Side-chain recognition between a minibinder and a bacterial zinc-finger protein

A surface that mixes exposed aromatic rings with charged side chains poses a double problem: a partner must cover the nonpolar groups while compensating the polar ones for the water they lose. Such a surface occurs on the target here, a zinc-finger-containing protein from Pseudomonadota, whose partner is a 74-residue minibinder. All structures and binding effects are computed rather than measured, and may be mistaken.

Target sequence: MSKLQTNSQAVPPPNQFWNGTTAICAYCRAPAKLTDFGGERYPYRKDFGLLWVCPRCPDTFVGCHPNTVLPLGRTANKELREAKKAAHEAFDPLWRGKIAIEGCRPHKARKLGYTWLAGRLGIHVDQCHIGWFDIDQCQRVVDVCTPYLRKVA

Starting binder: SEEEERQRRKLEELIEEYRRKIREAGYTEEEIEDFIEHFRSKVRFMGLPAANAIPLARSIFDGILKNGDFGPNQ

The two are predicted to dock like this:
Amino acid sequence: MSKLQTNSQAVPPPNQFWNGTTAICAYCRAPAKLTDFGGERYPYRKDFGLLWVCPRCPDTFVGCHPNTVLPLGRTANKELREAKKAAHEAFDPLWRGKIAIEGCRPHKARKLGYTWLAGRLGIHVDQCHIGWFDIDQCQRVVDVCTPYLRKVA
Amino acid sequence: SEEEERQRRKLEELIEEYRRKIREAGYTEEEIEDFIEHFRSKVRFMGLPAANAIPLARSIFDGILKNGDFGPNQ
Repeated sequence: MSKLQTNSQAVPPPNQFWNGTTAICAYCRAPAKLTDFGGERYPYRKDFGLLWVCPRCPDTFVGCHPNTVLPLGRTANKELREAKKAAHEAFDPLWRGKIAIEGCRPHKARKLGYTWLAGRLGIHVDQCHIGWFDIDQCQRVVDVCTPYLRKVA
Repeated sequence: SEEEERQRRKLEELIEEYRRKIREAGYTEEEIEDFIEHFRSKVRFMGLPAANAIPLARSIFDGILKNGDFGPNQ
């Protein structure tokens, strides 16, 4: 598996959706607004914690890492959120299955899974975060993972 | 800068504190290094200055100590 690592990757491109203090909307490039439950444009009726919400694009947001203001990914509209969900539904069972079959620790299984996925996608492992993917990348995750899910017709 | 250097020293001290706690929780040295590398990979990807990396370190390492995994990672 490690021999498929893309050692020729020169420099990963900079993260275009974080400017050092603020999430930048992936669609309109406006600075997103860090928004607590009940705040303007907060998208949920339940408290899911702090969200980065685009002030311009409808229904466009992303959550934060626990107890931080750091976004989990790029701001996402409904279409992208559904694509991220589909990507996770295709990918997560593969590395979780390794826990069940091989008994390896969850963190190891996840690390190996993302290393494999980065190789299949042709990207640096540091950039292999589904939360930061666009629609096309999410579809590629589904496409590369689906043959391994052993679906029953 | 001198403030960035101070914050980097604070971050490395924090990482050493978590290394001890994670070891006491029963993780091997290989596992501890994997957790630290996972954290550093996120810092590199986001281009985080040390001041912003400190709360991320707490978020990730507290998650490992509580749940045995990295928490939500989209």

In the starting model, the binder's second helix sets acidic residues against target R105, K108 and K111, and places F45 and M46 by target W132. Binder L48 and L56 rest on target L70, and the binder's tail runs past target H107 and R110. Each step alters the best design so far, called the reference, and is judged against it. Substitutions always refer to the binder.

The first step combines F35->I with Q74->N, and predicted affinity increases. In the second helix, I35 lies against target H107 as the phenylalanine does. At the tail's tip, N74 leaves target L72 and H88 for R110 and hydrogen-bonds through its backbone to target Y114. Binder I64 and G68 also engage target H107, and binder G26 bonds to target R105, although binder E30 loses its salt bridge to target K108. The benefit may come from this wider resettling. Both substitutions are kept.

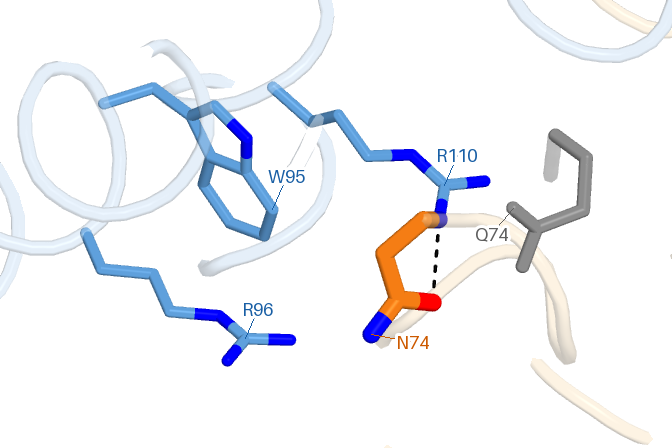
Q74->N near target W95, R96 and R110, with the old binder laid onto the new pose, the old side chain gray, the new one orange and target residues blue. In every panel, a dashed line is a polar contact in that particular model; the description keeps to bonds found in a majority of the models.

With I35->L and N74->R, predicted binding is reduced. L35 still meets target H107, but R74 finds no lasting partner in place of target R110 and Y114. Binder I64 parts from target H107, and binder D69 from target R110. An arginine may be unwelcome so near that positive charge, though the leucine could share the blame. The reference stands.

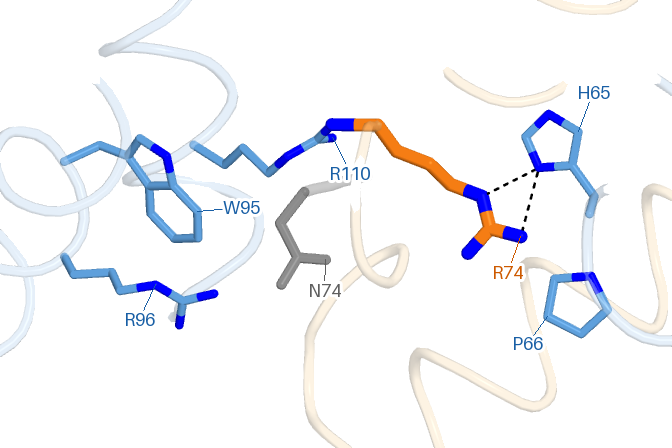
N74->R with target H65, P66, W95, R96 and R110.

N52->D, alone in the third helix, leaves predicted binding unchanged. The asparagine hydrogen-bonds to the backbone of target G20, whereas the aspartate, whose carboxylate cannot donate such a bond, only grazes target G20 and L70. The bond therefore seems to contribute little, and N52 stays.

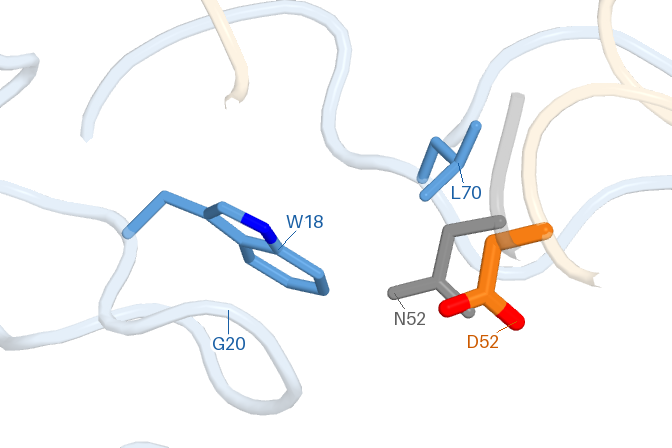
N52->D beside target W18, G20 and L70.

The pair R44->M and L48->F comes out behind in the prediction. In the second helix, R44 forms a salt bridge with target D126; the neutral methionine cannot, and merely brushes target P14. In the following loop, F48 keeps the leucine's partners, target W18 and L70, but binder M46 slips off target P71. Either the missing charge or the bulkier ring could be responsible, and neither is adopted.

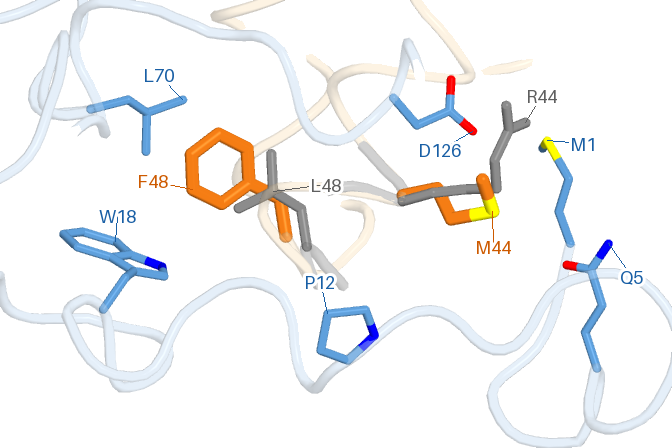
L48->F and R44->M, with target residues including W18, L70 and D126.

M46->Y together with I64->L makes no appreciable difference to predicted affinity. Y46 retains the methionine's contacts with target P71 and W132, spreads onto target W18, H65 and L70, and adds hydrogen bonds. In the third helix, L64 meets target H107 as isoleucine does. Contacts made by binder E31, D34 and S41 lapse, perhaps offsetting what the ring adds. A larger footprint need not be a better one, and the reference is retained.

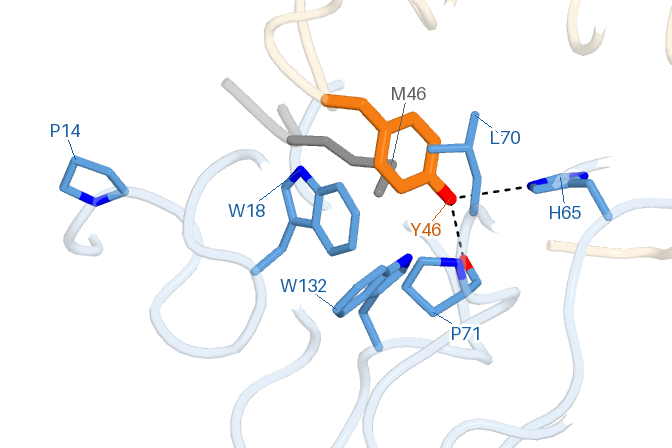
M46->Y among target W18, H65, L70, P71 and W132.

Next come F45->I and M46->A, a predicted loss. The F45 ring lies across target Q127, H129 and W132, while isoleucine reaches only target D126. Alanine gives up the methionine's hold on target P71 and W132, although its backbone bonds to target W18. Shrinking both neighbors probably uncovers too much of this aromatic patch, and the pair is discarded.

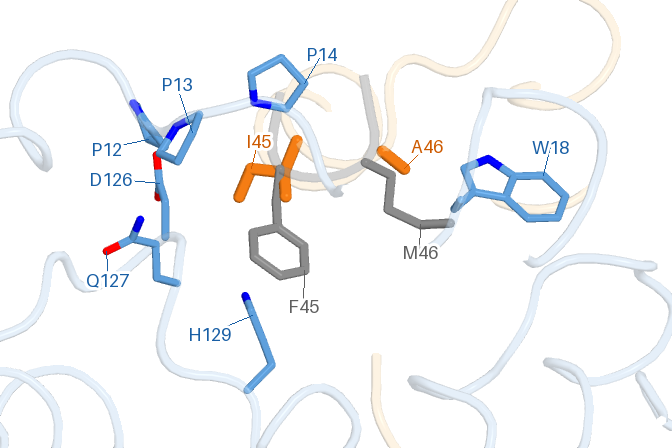
F45->I and M46->A, with target residues including W18, D126, Q127 and H129.

After E31->D and L48->I, predicted binding is about the same. The shorter acid in the second helix preserves the salt bridge to target R105 and the contact with target H107, to which it adds a hydrogen bond. I48 covers target W18 and L70 as leucine does. Both sites appear to accept close chemical relatives, while new salt bridges from binder E30 and D34 to target K108 bring no evident net benefit. Neither substitution is carried forward.

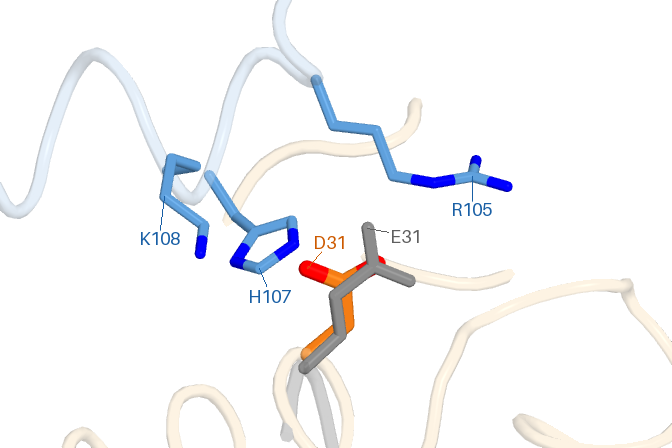
E31->D beside target R105, H107 and K108.

D34->R with G71->R produces a large predicted loss. D34 pairs with target K111, and the backbone of G71, in the tail, bonds to target R110. Neither arginine holds a stable contact, and the binder takes up a different pose. Repulsion from this basic surface is a likely cause, though replacing glycine may also restrict the tail. The reference remains.

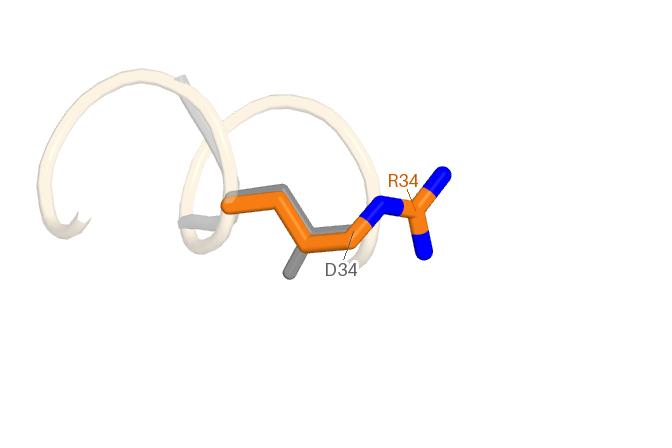
D34->R, with the old binder laid onto the new pose and no target residue close enough to draw.

P49->N with F70->Y yields a predicted gain. Loop position 49 has no persistent target contact before or after. In the tail, tyrosine keeps the phenylalanine's contact with target H107 but, in this model, not that with target R110. The contacts do not explain the gain. Both substitutions enter the reference.

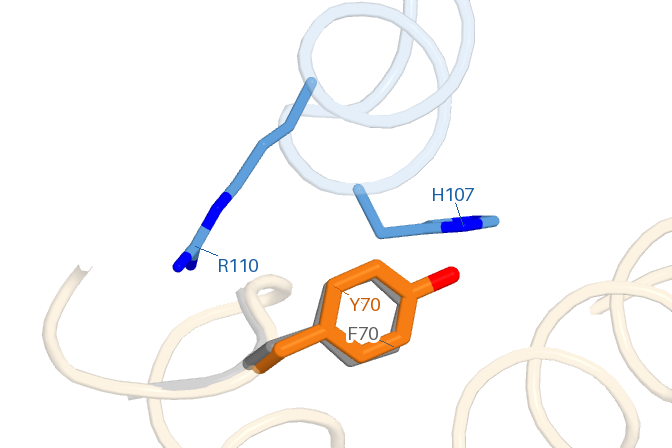
F70->Y beside target H107 and R110.

When F39->H and N73->D are introduced, predicted binding is improved. Position 39, in the second helix, has no steady target partner in either form. N73 only skims target H88 and R110, but D73 settles against both, forming a salt bridge with R110 and a hydrogen bond to target Y114. These plausibly outweigh the nearby like charge of target D92. Binder F45 also gains a backbone bond to target N15, and the credit cannot be assigned to one substitution. Both are kept.

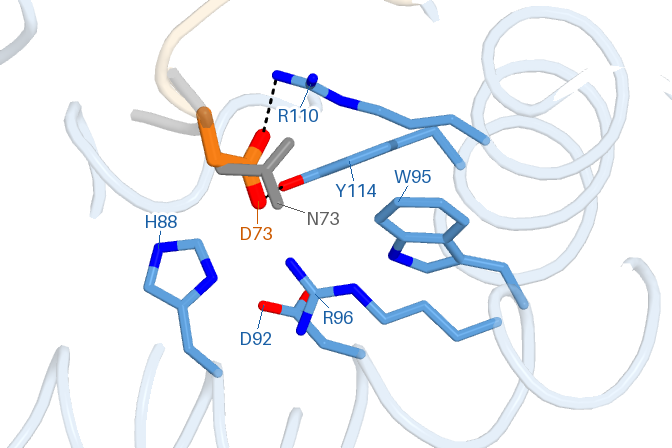
N73->D among target H88, D92, R110 and Y114.

Predicted affinity decreases with L48->R and P72->E. Arginine abandons the leucine's seat on target W18 and L70, a nonpolar surface ill suited to a charge. In the tail, glutamate loses the proline's contacts with target P66 and L72 and scarcely reaches target R110. Lost nonpolar packing at either site could account for the result, and the pair is dropped.

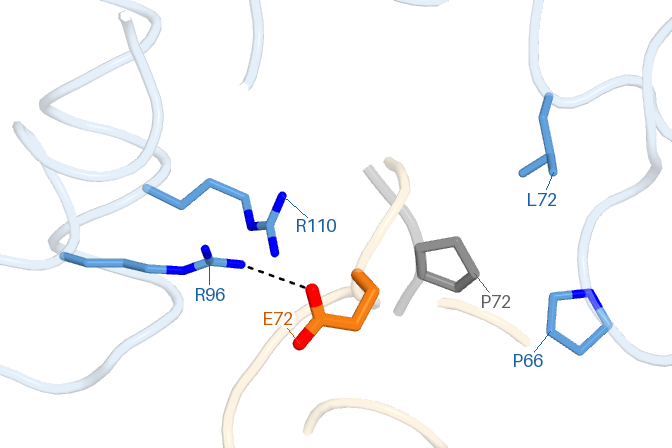
P72->E with target P66, L72, R96 and R110.

The single substitution G63->S comes out ahead in the prediction. Neither residue makes a lasting target contact, and binder D69 even loses some packing against target R110, so the interface offers no explanation. Position 63 lies in the third helix, which may be steadier without a flexible glycine. S63 joins the reference.

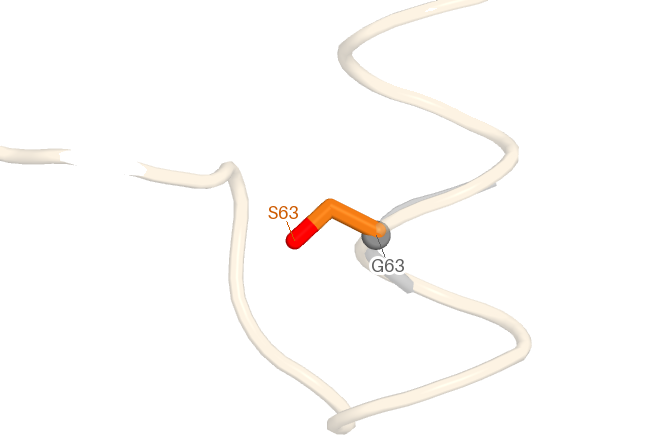
G63->S, with no target residue close enough to draw.

D34->E combined with F45->E is expected to hurt. The longer acid at position 34 transfers its salt bridge from target K111 to K108. E45 keeps the backbone bond to target N15 but loses the ring's packing on target N15, Q127, H129 and W132, lying instead against the acidic target D126. Trading an aromatic face for a carboxylate there is a plausible cost, though it is not tested alone. The reference stands.

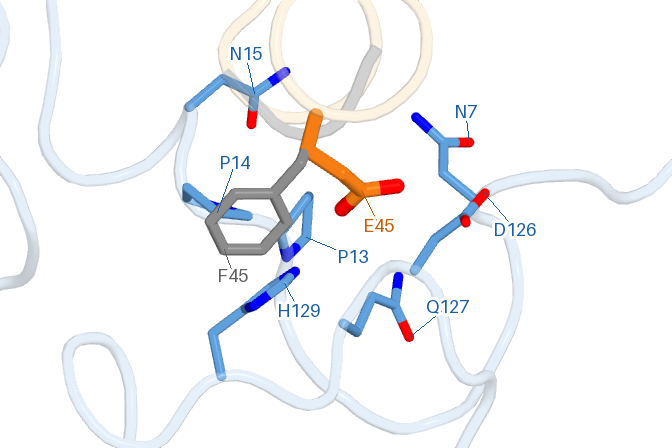
F45->E, with target residues including N15, D126, Q127 and H129.

With L56->F and G68->A, predicted affinity decreases sharply. In the third helix, F56 touches the same target residues as leucine, H65 and L70. A68 loses the glycine's backbone bond to target H107 and only brushes target P106, while neighboring binder D69 loses its salt bridge to target R110. The tail may need a backbone shape that favors glycine, or the larger ring may displace the binder. Neither substitution is kept.

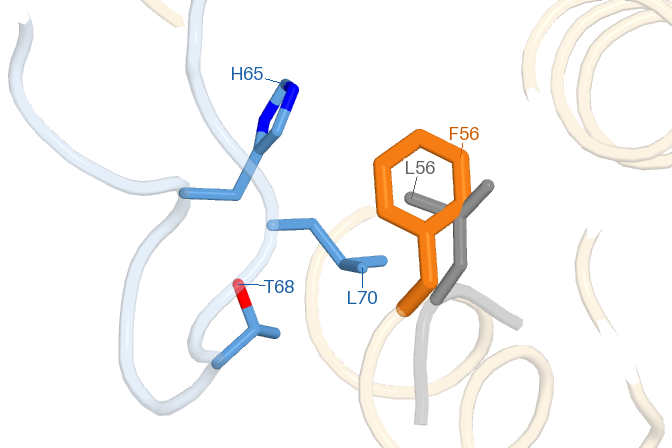
L56->F beside target H65, T68 and L70.

F45->N and L56->G together fall far behind in the prediction. N45 still bonds to target N15 through its backbone, but the ring's packing on target Q127, H129 and W132 is gone. Glycine gives up the leucine's seat on target H65 and L70, leaving only glancing contact with target T68 and L70, and may also loosen the helix. Backbone bonds apparently cannot replace this much nonpolar surface, and the pair is set aside.

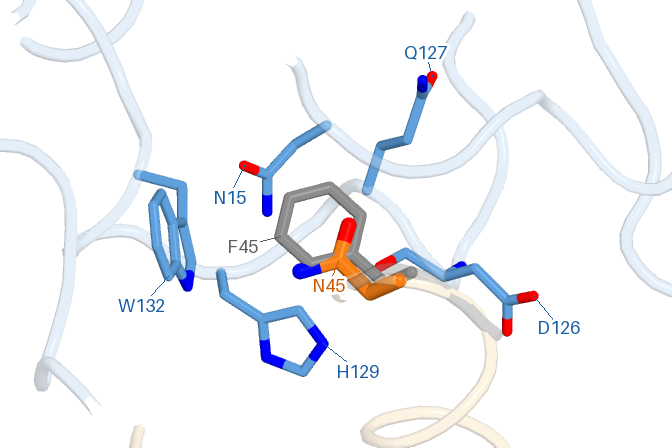
F45->N among target N15, D126, Q127, H129 and W132.

E31->D, now paired with K42->D, leaves predicted binding essentially unchanged. D31 again keeps the salt bridge to target R105 and adds a hydrogen bond to target H107. Farther along the second helix, D42 forfeits the lysine's packing on target H65 and its hydrogen bond to target H129. Since D31 also appears in an earlier neutral pair, the lysine's contacts seem dispensable. The reference is retained.

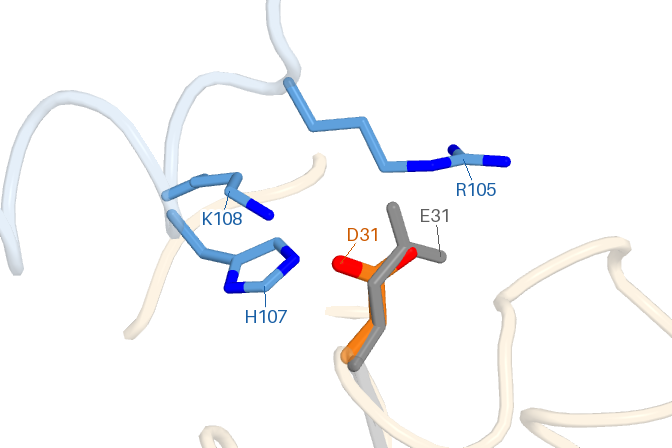
E31->D with target R105, H107 and K108.

The best design overall is the reference established by G63->S. It also carries F35->I, F39->H, P49->N, F70->Y, N73->D and Q74->N, and its predicted binding is greatly improved over the start, with a confidently modelled interface.

Final binder: SEEEERQRRKLEELIEEYRRKIREAGYTEEEIEDIIEHHRSKVRFMGLNAANAIPLARSIFDSILKNGDYGPDN

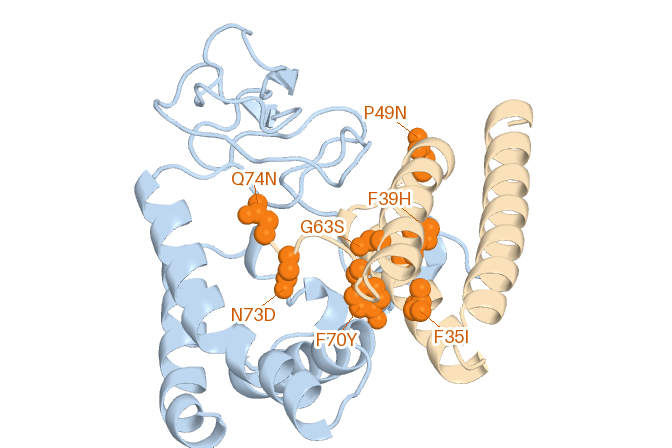
The final complex, with the target pale blue, the binder pale orange and side chains that differ from the start as orange spheres.

The predictions favor a binder with a nonpolar center: an aromatic ring at position 45 against target Q127, H129 and W132, a large side chain such as methionine or tyrosine at 46 against target P71 and W132, leucine or isoleucine at 48 on target W18 and L70, and leucine at 56 on target H65 and L70. Around it they favor complementary charges, with an acid at binder position 31 for target R105, aspartate at 34 for target K111, arginine at 44 for target D126, and aspartates at 69 and 73 for target R110. Binder I35, I64 and Y70 gather around target H107, while binder G68 and G71 attach the tail through backbone hydrogen bonds and P72 rests on target P66 and L72.

The predictions disfavor arginines facing the target's basic surface, small or charged residues in the nonpolar center, and replacement of the tail's glycines. Phenylalanine in place of leucine at binder position 48 or 56 also appears only in predicted losses. Most of these preferences are inferred from paired substitutions, so the overall pattern is firmer than the case for any single position: well-fitted nonpolar side chains over the target's rings, with matching charges around them.